# Reshaping a nanobody against an HMA domain-containing protein

The target is an HMA domain-containing protein from a Verrucomicrobiota bacterium: MKRTLFSIAVLLAFALAGCRREDVRTLTLELPGISPQETNKISAALSPYSGVKKDSFRWDFARGTLTLAYDSMQIAGANIRMAIEETGVRVVWPKKTEKRAGH

The starting nanobody is: QVQLVESGGGVVQAGGSLRLSCAASGSISSIYSMAWYRQAPGNVRRLVAAIYFDDGITNYEDSVRGRFTISRDNAENTVSLQMNSLKPEDTAIYYCNVLLLTADGNRYTRSWGQGTQVTVSS

Predicted complex (target, then binder):
């Protein structure tokens, strides 16, 4: 009886605590030919998404990359891809690592 | 230059199903992705589902995940949206969209279909 009641209460507490978790990930995107003049439209396209950490943006114009952090519990990386592509900027998406059978 | 032809919209009762189809023609070799967007009255046009032609990855709005399926048909540049378990809040004009990679490979251009009405009655 006591162990059962204790276990039930602990499980309920974990369920409630788990509802507010974050999973912050770093994403580096290749944006071929991106220029400093185009940064504002990309920032504006990402601004509606509270899961995107806007203070995390790191631009590398020599390499044509944007590095950012996002909370994967609030927004999928594919939504970030689509938002940037809606501005007309090409995104070279990182390919999934695949191992084919026999290699 | 790509032309988009949409079909499959209509009126259906809640819990029902519809299948939208979008065929692309013209300069189809530059297609990067095709997608469905929708616009409900009083709202902005929003992504529903997308499929990328280079890797086959699909993307879905959270509210349709598990109910809607985007697929690329064996007929080359046709995508379909299978919409199951339809709800009144799915009522919208649905637009087909294509992203076309520019000749320099650094930018996209976008083309839209005319839109097809989907109405889900309770």
């Amino acid at each position: 009886m006591k162990r059962t009641l204790f276990s039930i209460a602990v499980l309920l507490a974990f369920a409630l605590a788990g509802c507010r978790r974050e999973d912050v990930r770093t994403l580096t995107l290749e944006l071929p030919g991106i220029s400093p003049q185009e940064t504002n439209k990309i920032s504006a396209a990402l601004s509606p998404y509270s899961g995107v950490k806007k203070d995390s943006f790191r631009w590398d114009f020599a390499r044509g990359t944007l590095t950012l952090a996002y909370d994967s519990m609030q927004i999928a990386g594919a939504n970030i891809r689509m938002a940037i592509e809606e501005t007309g900027v090409r995104v070279v998406w990182p390919k999934k690592t695949e191992k084919r059978a026999g290699h | 230059q790509v032309q988009l032809v949409e079909s499959g919209g209509g009126v259906v009762q809640a819990g029902g199903s519809l299948r939208l189809s979008c065929a692309a023609s013209g300069s189809i070799s530059s297609i990067y992705s095709m997608a469905w967007y929708r616009q409900a009255p009083g709202n902005v046009r929003r992504l529903v589902a997308a499929i990328y032609f280079d890797d086959g990855i699909t993307n879905y709005e959270d509210s349709v995940r598990g109910r809607f399926t985007i697929s690329r048909d064996n007929a080359e540049n046709t995508v379909s949206l299978q919409m199951n378990s339809l709800k009144p809040e799915d009522t919208a004009i649905y637009y087909c969209n294509v992203l076309l990679l520019t000749a320099d490979g650094n930018r996209y251009t976008r083309s839209w279909g005319q839109g097809t009405q989907v109405t889900v009655s309770s």

The site combines helical target residues (E38, A78, N79, M82, A83 and E85 to T87) with loop residues (P32 to I34, P48 to S50, G88 to R90 and W93). Numbering is sequential along each chain and follows no antibody scheme.

All structures and binding outcomes here are predictions, with no affinity measurements behind them. Each design makes substitutions in the current lead, initially the starting nanobody, and is compared with it.

## 1. G105P in CDR3

G105P makes the nanobody far more likely to bind, by the model, and is carried forward. The starting design cannot be placed reliably on the target, whereas this one can. P105 only grazes target R90, so its own contact explains little. Replacing flexible glycine with proline may instead hold CDR3 in a shape that suits the site.

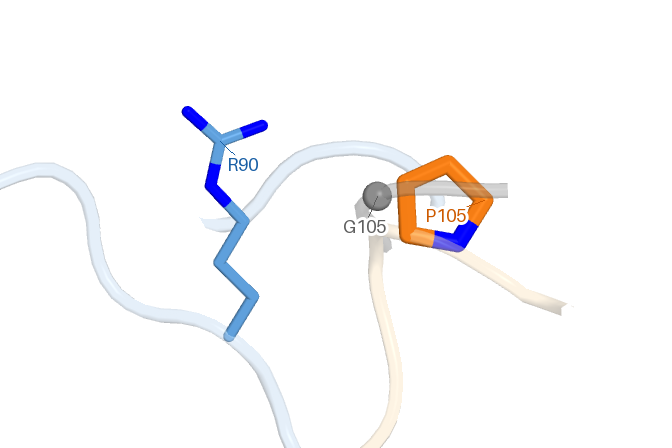
G105P is shown near target R90, with the old residue in gray, the new one in orange and the target in blue. In every panel, a dashed line is a polar contact in that particular model; the description keeps to bonds found in a majority of the models.

## 2. Y32V in CDR1

With Y32V, the model finds binding less likely, and the lead stands. Binder Y32 lies against target E85 and hydrogen-bonds to it. Valine, short and nonpolar, makes no lasting contact. CDR3 suffers too: N106 loses a hydrogen bond to target R90, and Y108 its packing against target V89. The link to E85 may help seat the wider interface.

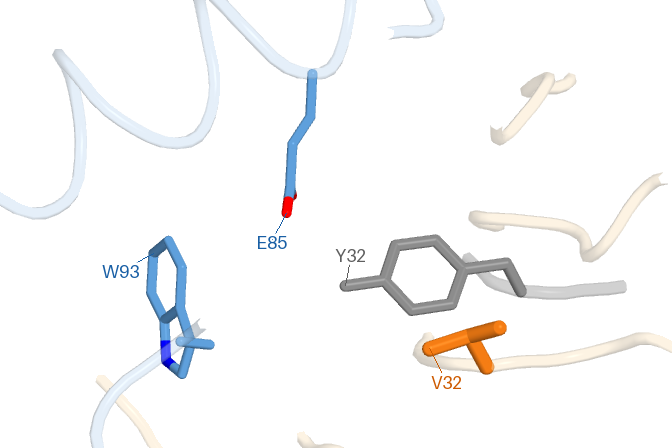
Y32V is shown with target E85 and W93.

## 3. T58K in CDR2

The T58K design is much less likely to bind, by the model, and is dropped. Binder T58 has no persistent contact with the target, yet with lysine there the complex has no dependable arrangement. The contacts do not explain this result.

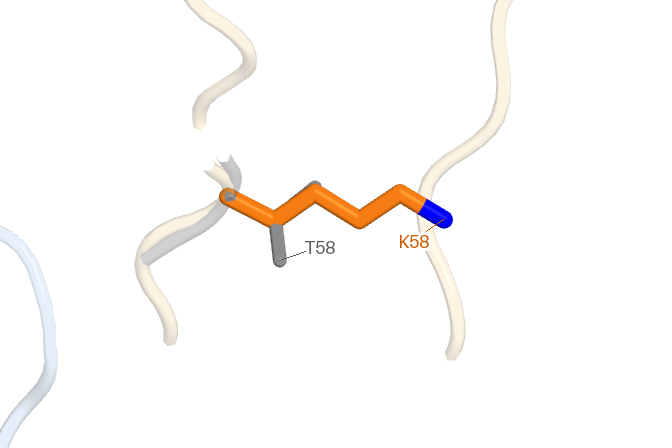
T58K is overlaid on the lead's pose, with no target residue near enough to draw.

## 4. N106R in CDR3

N106R leaves the nanobody far less likely to bind in the prediction, so asparagine stays. Binder N106 rests against target P32 and hydrogen-bonds to target R90, both backbone to backbone and through a side chain. With arginine, no reliable placement emerges. A long, positive side chain may be hard to accommodate beside P32 and the likewise positive R90.

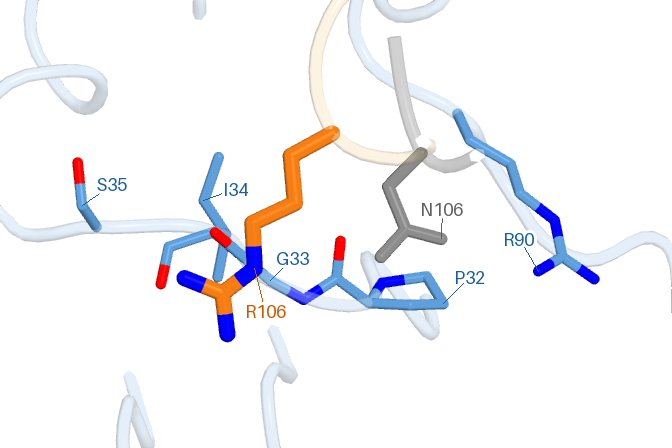
N106R is overlaid on the lead's pose beside target P32, G33 and R90.

## 5. I57V, N59K and Y108N in CDR2 and CDR3

Together, I57V, N59K and Y108N make binding much less likely, by the model, and none is kept. In the lead, I57 touches target K99 and N59 touches target M82. Binder Y108 covers target G88, V89 and R90, with a backbone hydrogen bond to G88. The variant cannot be positioned with confidence. Smaller side chains at 57 and 108 could cost packing, and lysine adds charge near a methionine, but these effects cannot be separated.

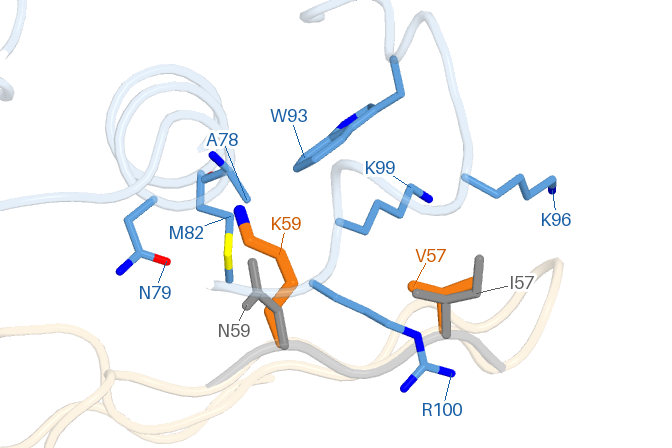
N59K and I57V are overlaid on the lead's pose near target N79, M82, W93 and K99.

## 6. R110E in CDR3

The model rates R110E far less likely to bind, and the lead is unchanged. Binder R110 leans on target E86 and hydrogen-bonds to its backbone, while the variant finds no settled position. Glutamate cannot donate that bond and brings negative charge to an acidic patch, either of which could explain the loss.

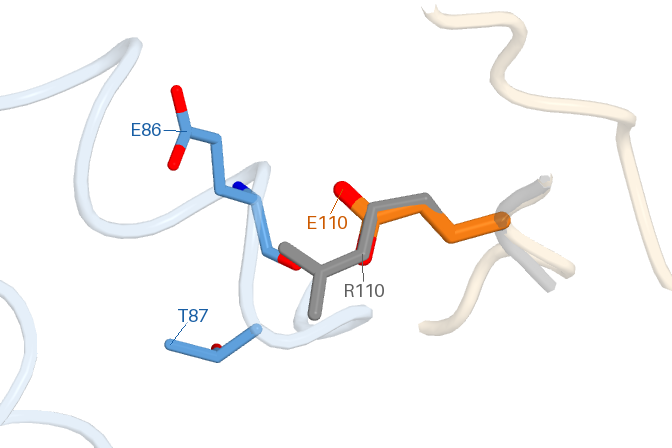
R110E is overlaid on the lead's pose beside target E86 and T87.

## 7. D54K, D55N and N106G in CDR2 and CDR3

A design with D54K, D55N and N106G is much less likely to bind, by the model, and is set aside. Binder D54 makes no regular contact, but D55 forms a salt bridge with target K99, and N106 engages target P32 and R90. The variant's placement is uncertain. Neutralizing D55 rules out the salt bridge, while glycine removes a contacting side chain and may loosen CDR3. Any of the substitutions could contribute.

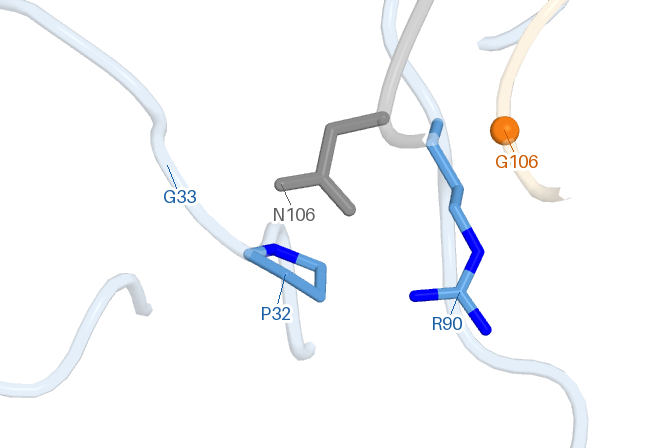
N106G is shown with target P32, G33 and R90.

## 8. Y52F, I57F and Y108S in CDR2 and CDR3

Combining Y52F, I57F and Y108S yields a nanobody predicted to be far less likely to bind, so the lead holds. Binder Y52 hydrogen-bonds to target E85 and sits against target W93, and phenylalanine lacks the hydroxyl for that bond. Position 57 gains bulk near target K99, while position 108 loses the ring covering target G88 to R90. No trustworthy complex results, and no single cause can be assigned.

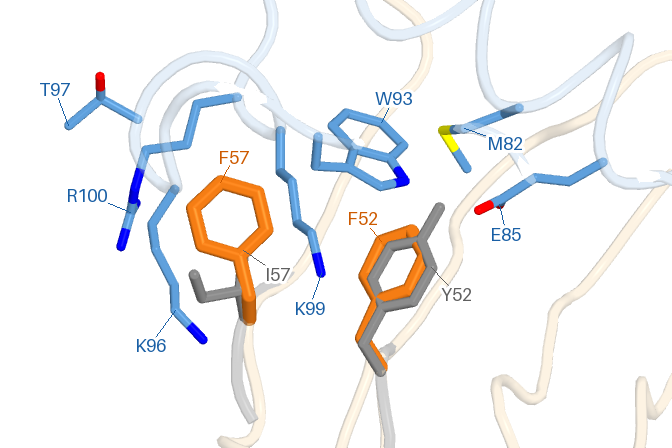
Y52F and I57F are overlaid on the lead's pose near target M82, E85, W93 and K99.

## 9. Y52R, D54Q and T58K in CDR2

With Y52R, D54Q and T58K, the nanobody is more likely to bind, by the model, and all three enter the current lead. The binder settles differently on the target. R52 gives up tyrosine's hydrogen bond to target E85, but lies against target M82 as well as W93, surfaces that can suit arginine's long chain and flat tip. Q54, like the aspartate before it, stays clear of the target.

Binder position 58, previously unengaged, now makes a backbone hydrogen bond to target N79, and binder N59 also gains packing against N79. Framework V44 and L47 lose contact with target P48 and M82, respectively. Since T58K alone was harmful, its effect evidently depends on its neighbors.

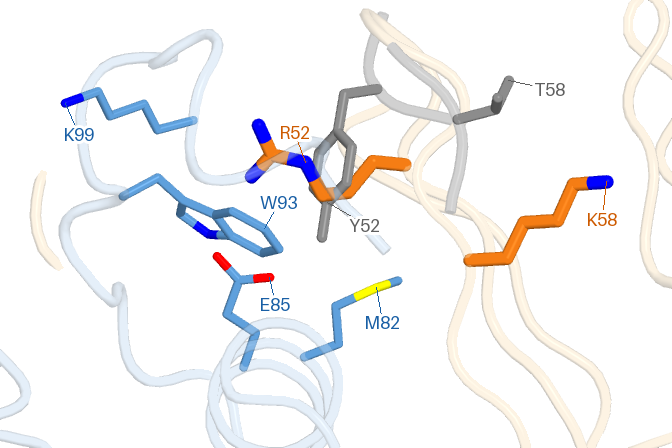
Y52R and T58K are shown with target M82, E85, W93 and K99.

## 10. Y32N in CDR1

Y32N is about as likely to bind as the lead, by the model, and Y32 is retained. Asparagine loses the ring's packing against target E85 but preserves a hydrogen bond to it. Set beside the earlier valine, this suggests that the hydrogen bond matters more than the ring.

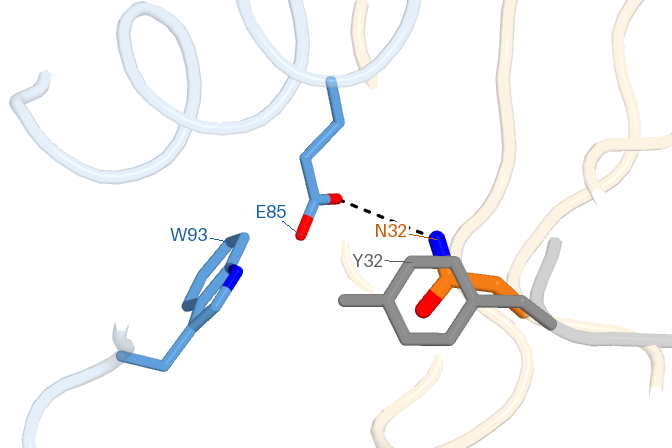
Y32N is shown with target E85 and W93.

## 11. N97E in CDR3

After N97E, binding is predicted to be much less likely, and the substitution is discarded. Binder N97 only brushes target E86, yet the variant cannot be placed with any assurance. As with R110E, a negative charge close to E86 probably causes repulsion.

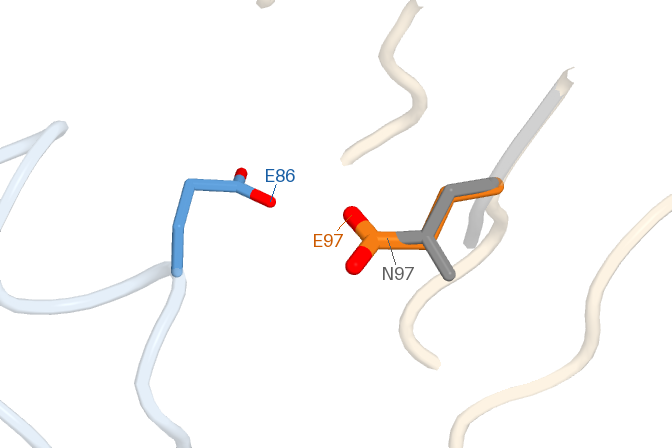
N97E is overlaid on the lead's pose beside target E86.

## 12. S33N, N59D and Y108L across the three CDRs

S33N, N59D and Y108L together are far less likely to bind, by the model, and are not adopted. The nanobody moves on the target, and its residue 33 trades a faint contact with target E86 for packing against M82. Binder N59 hydrogen-bonds to target Y49 and N79 and touches N79 and M82, whereas D59 meets target A78 and forms a salt bridge with R81.

Binder L108 keeps the backbone bond to target G88 and contact with E85 and R90, but loses tyrosine's packing against G88 and V89. Binder R107 also loses its hydrogen bond to the backbone of target P32. The new salt bridge apparently cannot offset these combined losses.

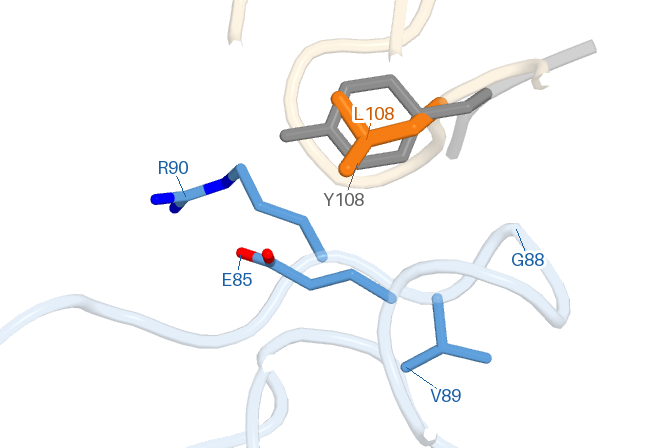
Y108L is shown with target E85, G88, V89 and R90.

## 13. F53L in CDR2

The model finds F53L more likely to bind, and this design becomes the current lead. Neither phenylalanine nor leucine keeps in touch with the target, so contacts offer no explanation. The smaller side chain might help CDR2 position neighboring R52.

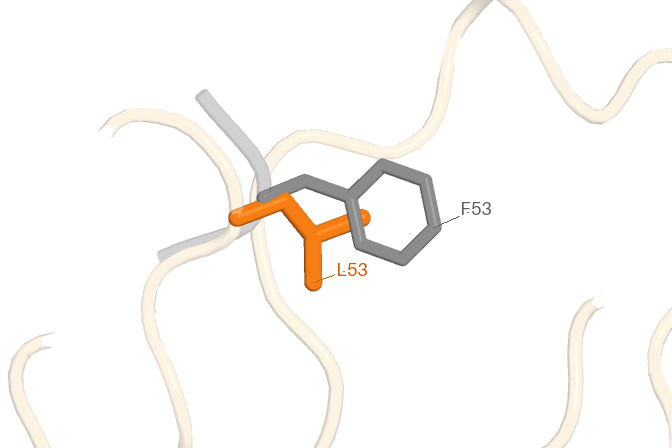
F53L is shown, with no target residue near enough to draw.

## 14. K58I, P105G and N106S in CDR2 and CDR3

Introducing K58I, P105G and N106S makes the nanobody much less likely to bind, by the model, so the lead remains. In the lead, K58 makes its backbone bond to target N79, P105 skims target R90, and N106 engages target P32 and R90. The variant has no credible placement. Losing the proline fits the lesson of design 1, although the other substitutions may share responsibility.

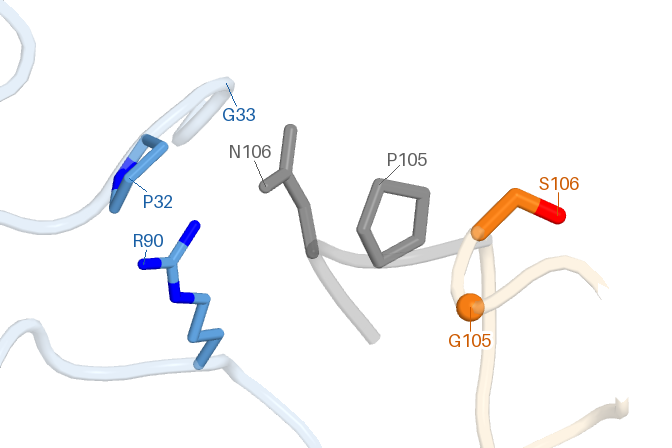
N106S and P105G are overlaid on the lead's pose near target P32, G33 and R90.

## 15. R52Y in CDR2

Reverting with R52Y gives a design far less likely to bind in the model, and arginine stays. Tyrosine hydrogen-bonds to target R81 and E85 and leans on R81, but abandons arginine's packing against target M82 and W93.

As the nanobody repositions, its Y32 loses packing against target E85, its I57 leaves target M82, and its L47 moves from target E86 to M82. This single substitution isolates R52 as important in the current lead, probably because it supports the surrounding fit better than tyrosine's hydrogen bonds do.

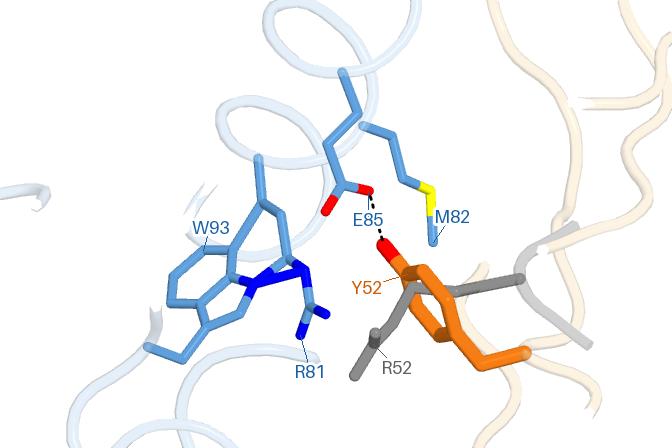
R52Y is shown with target R81, M82, E85 and W93.

## 16. Y32W in CDR1

Y32W is much less likely to bind, by the model, and is not carried forward. Binder Y32 rests on target E85 and hydrogen-bonds to it, but with tryptophan the complex cannot be reliably modelled. Tryptophan can donate a hydrogen bond, though its larger ring may crowd the site or misalign that donor. With valine and asparagine, this points to a need for a well-placed polar group.

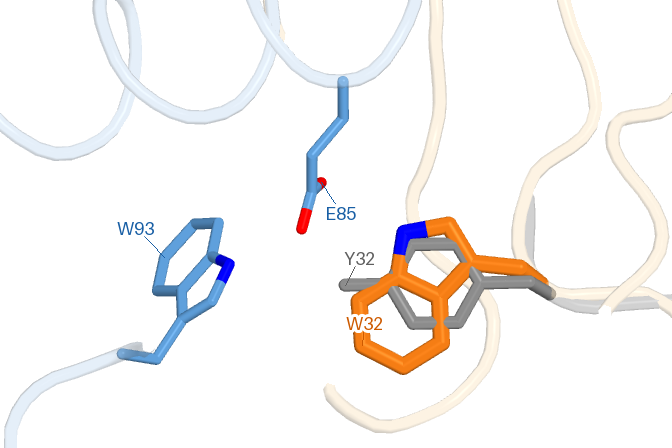
Y32W is overlaid on the lead's pose near target E85 and W93.

## The resulting nanobody

Design 13 is the best overall, carrying Y52R, F53L, D54Q, T58K and G105P. By the model, it is far more likely to bind than the starting nanobody, with moderate confidence in the interface.

Its sequence is: QVQLVESGGGVVQAGGSLRLSCAASGSISSIYSMAWYRQAPGNVRRLVAAIRLQDGIKNYEDSVRGRFTISRDNAENTVSLQMNSLKPEDTAIYYCNVLLLTADPNRYTRSWGQGTQVTVSS

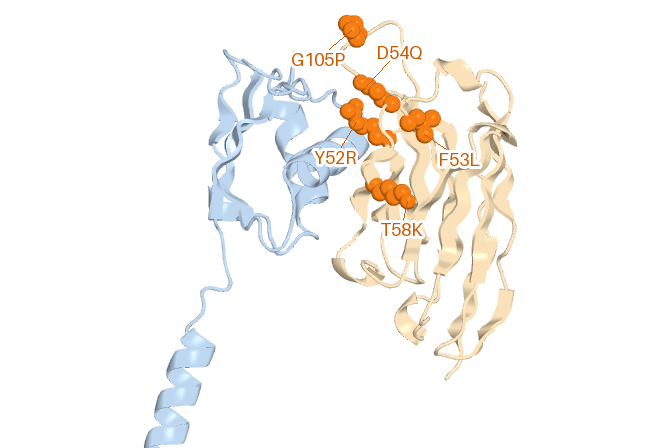
The final complex shows the target in pale blue, the binder in pale orange and the changed side chains as orange spheres.

## What this target wants from a binder

Around target E85 and E86, the predictions favor hydrogen-bond donors and disfavor added acids. Binder position 32 suits tyrosine or asparagine, but not valine or tryptophan. Binder Y37 and R110 hydrogen-bond to E86, with L47 and L99 packing alongside. Glutamate is best avoided at binder positions 97 and 110.

In CDR3, they favor proline at 105 and asparagine over arginine at 106. Binder N106 and Y108 pair backbone to backbone with target R90 and G88, respectively, and Y108 covers the adjoining surface. Binder R107 reaches the backbone of target P32 and G33 and forms a salt bridge with E38.

In CDR2, they favor R52 and I57 against target M82 and W93, with leucine at 53. Binder K58, N59 and framework D62 add hydrogen bonds around target N79, Y49 and S50, though K58 is favored only alongside the other CDR2 changes. Positions 57, 59 and 108 were changed only in groups, and Y37, L47, D62, L99 and R107 never, so their exact side-chain requirements remain uncertain.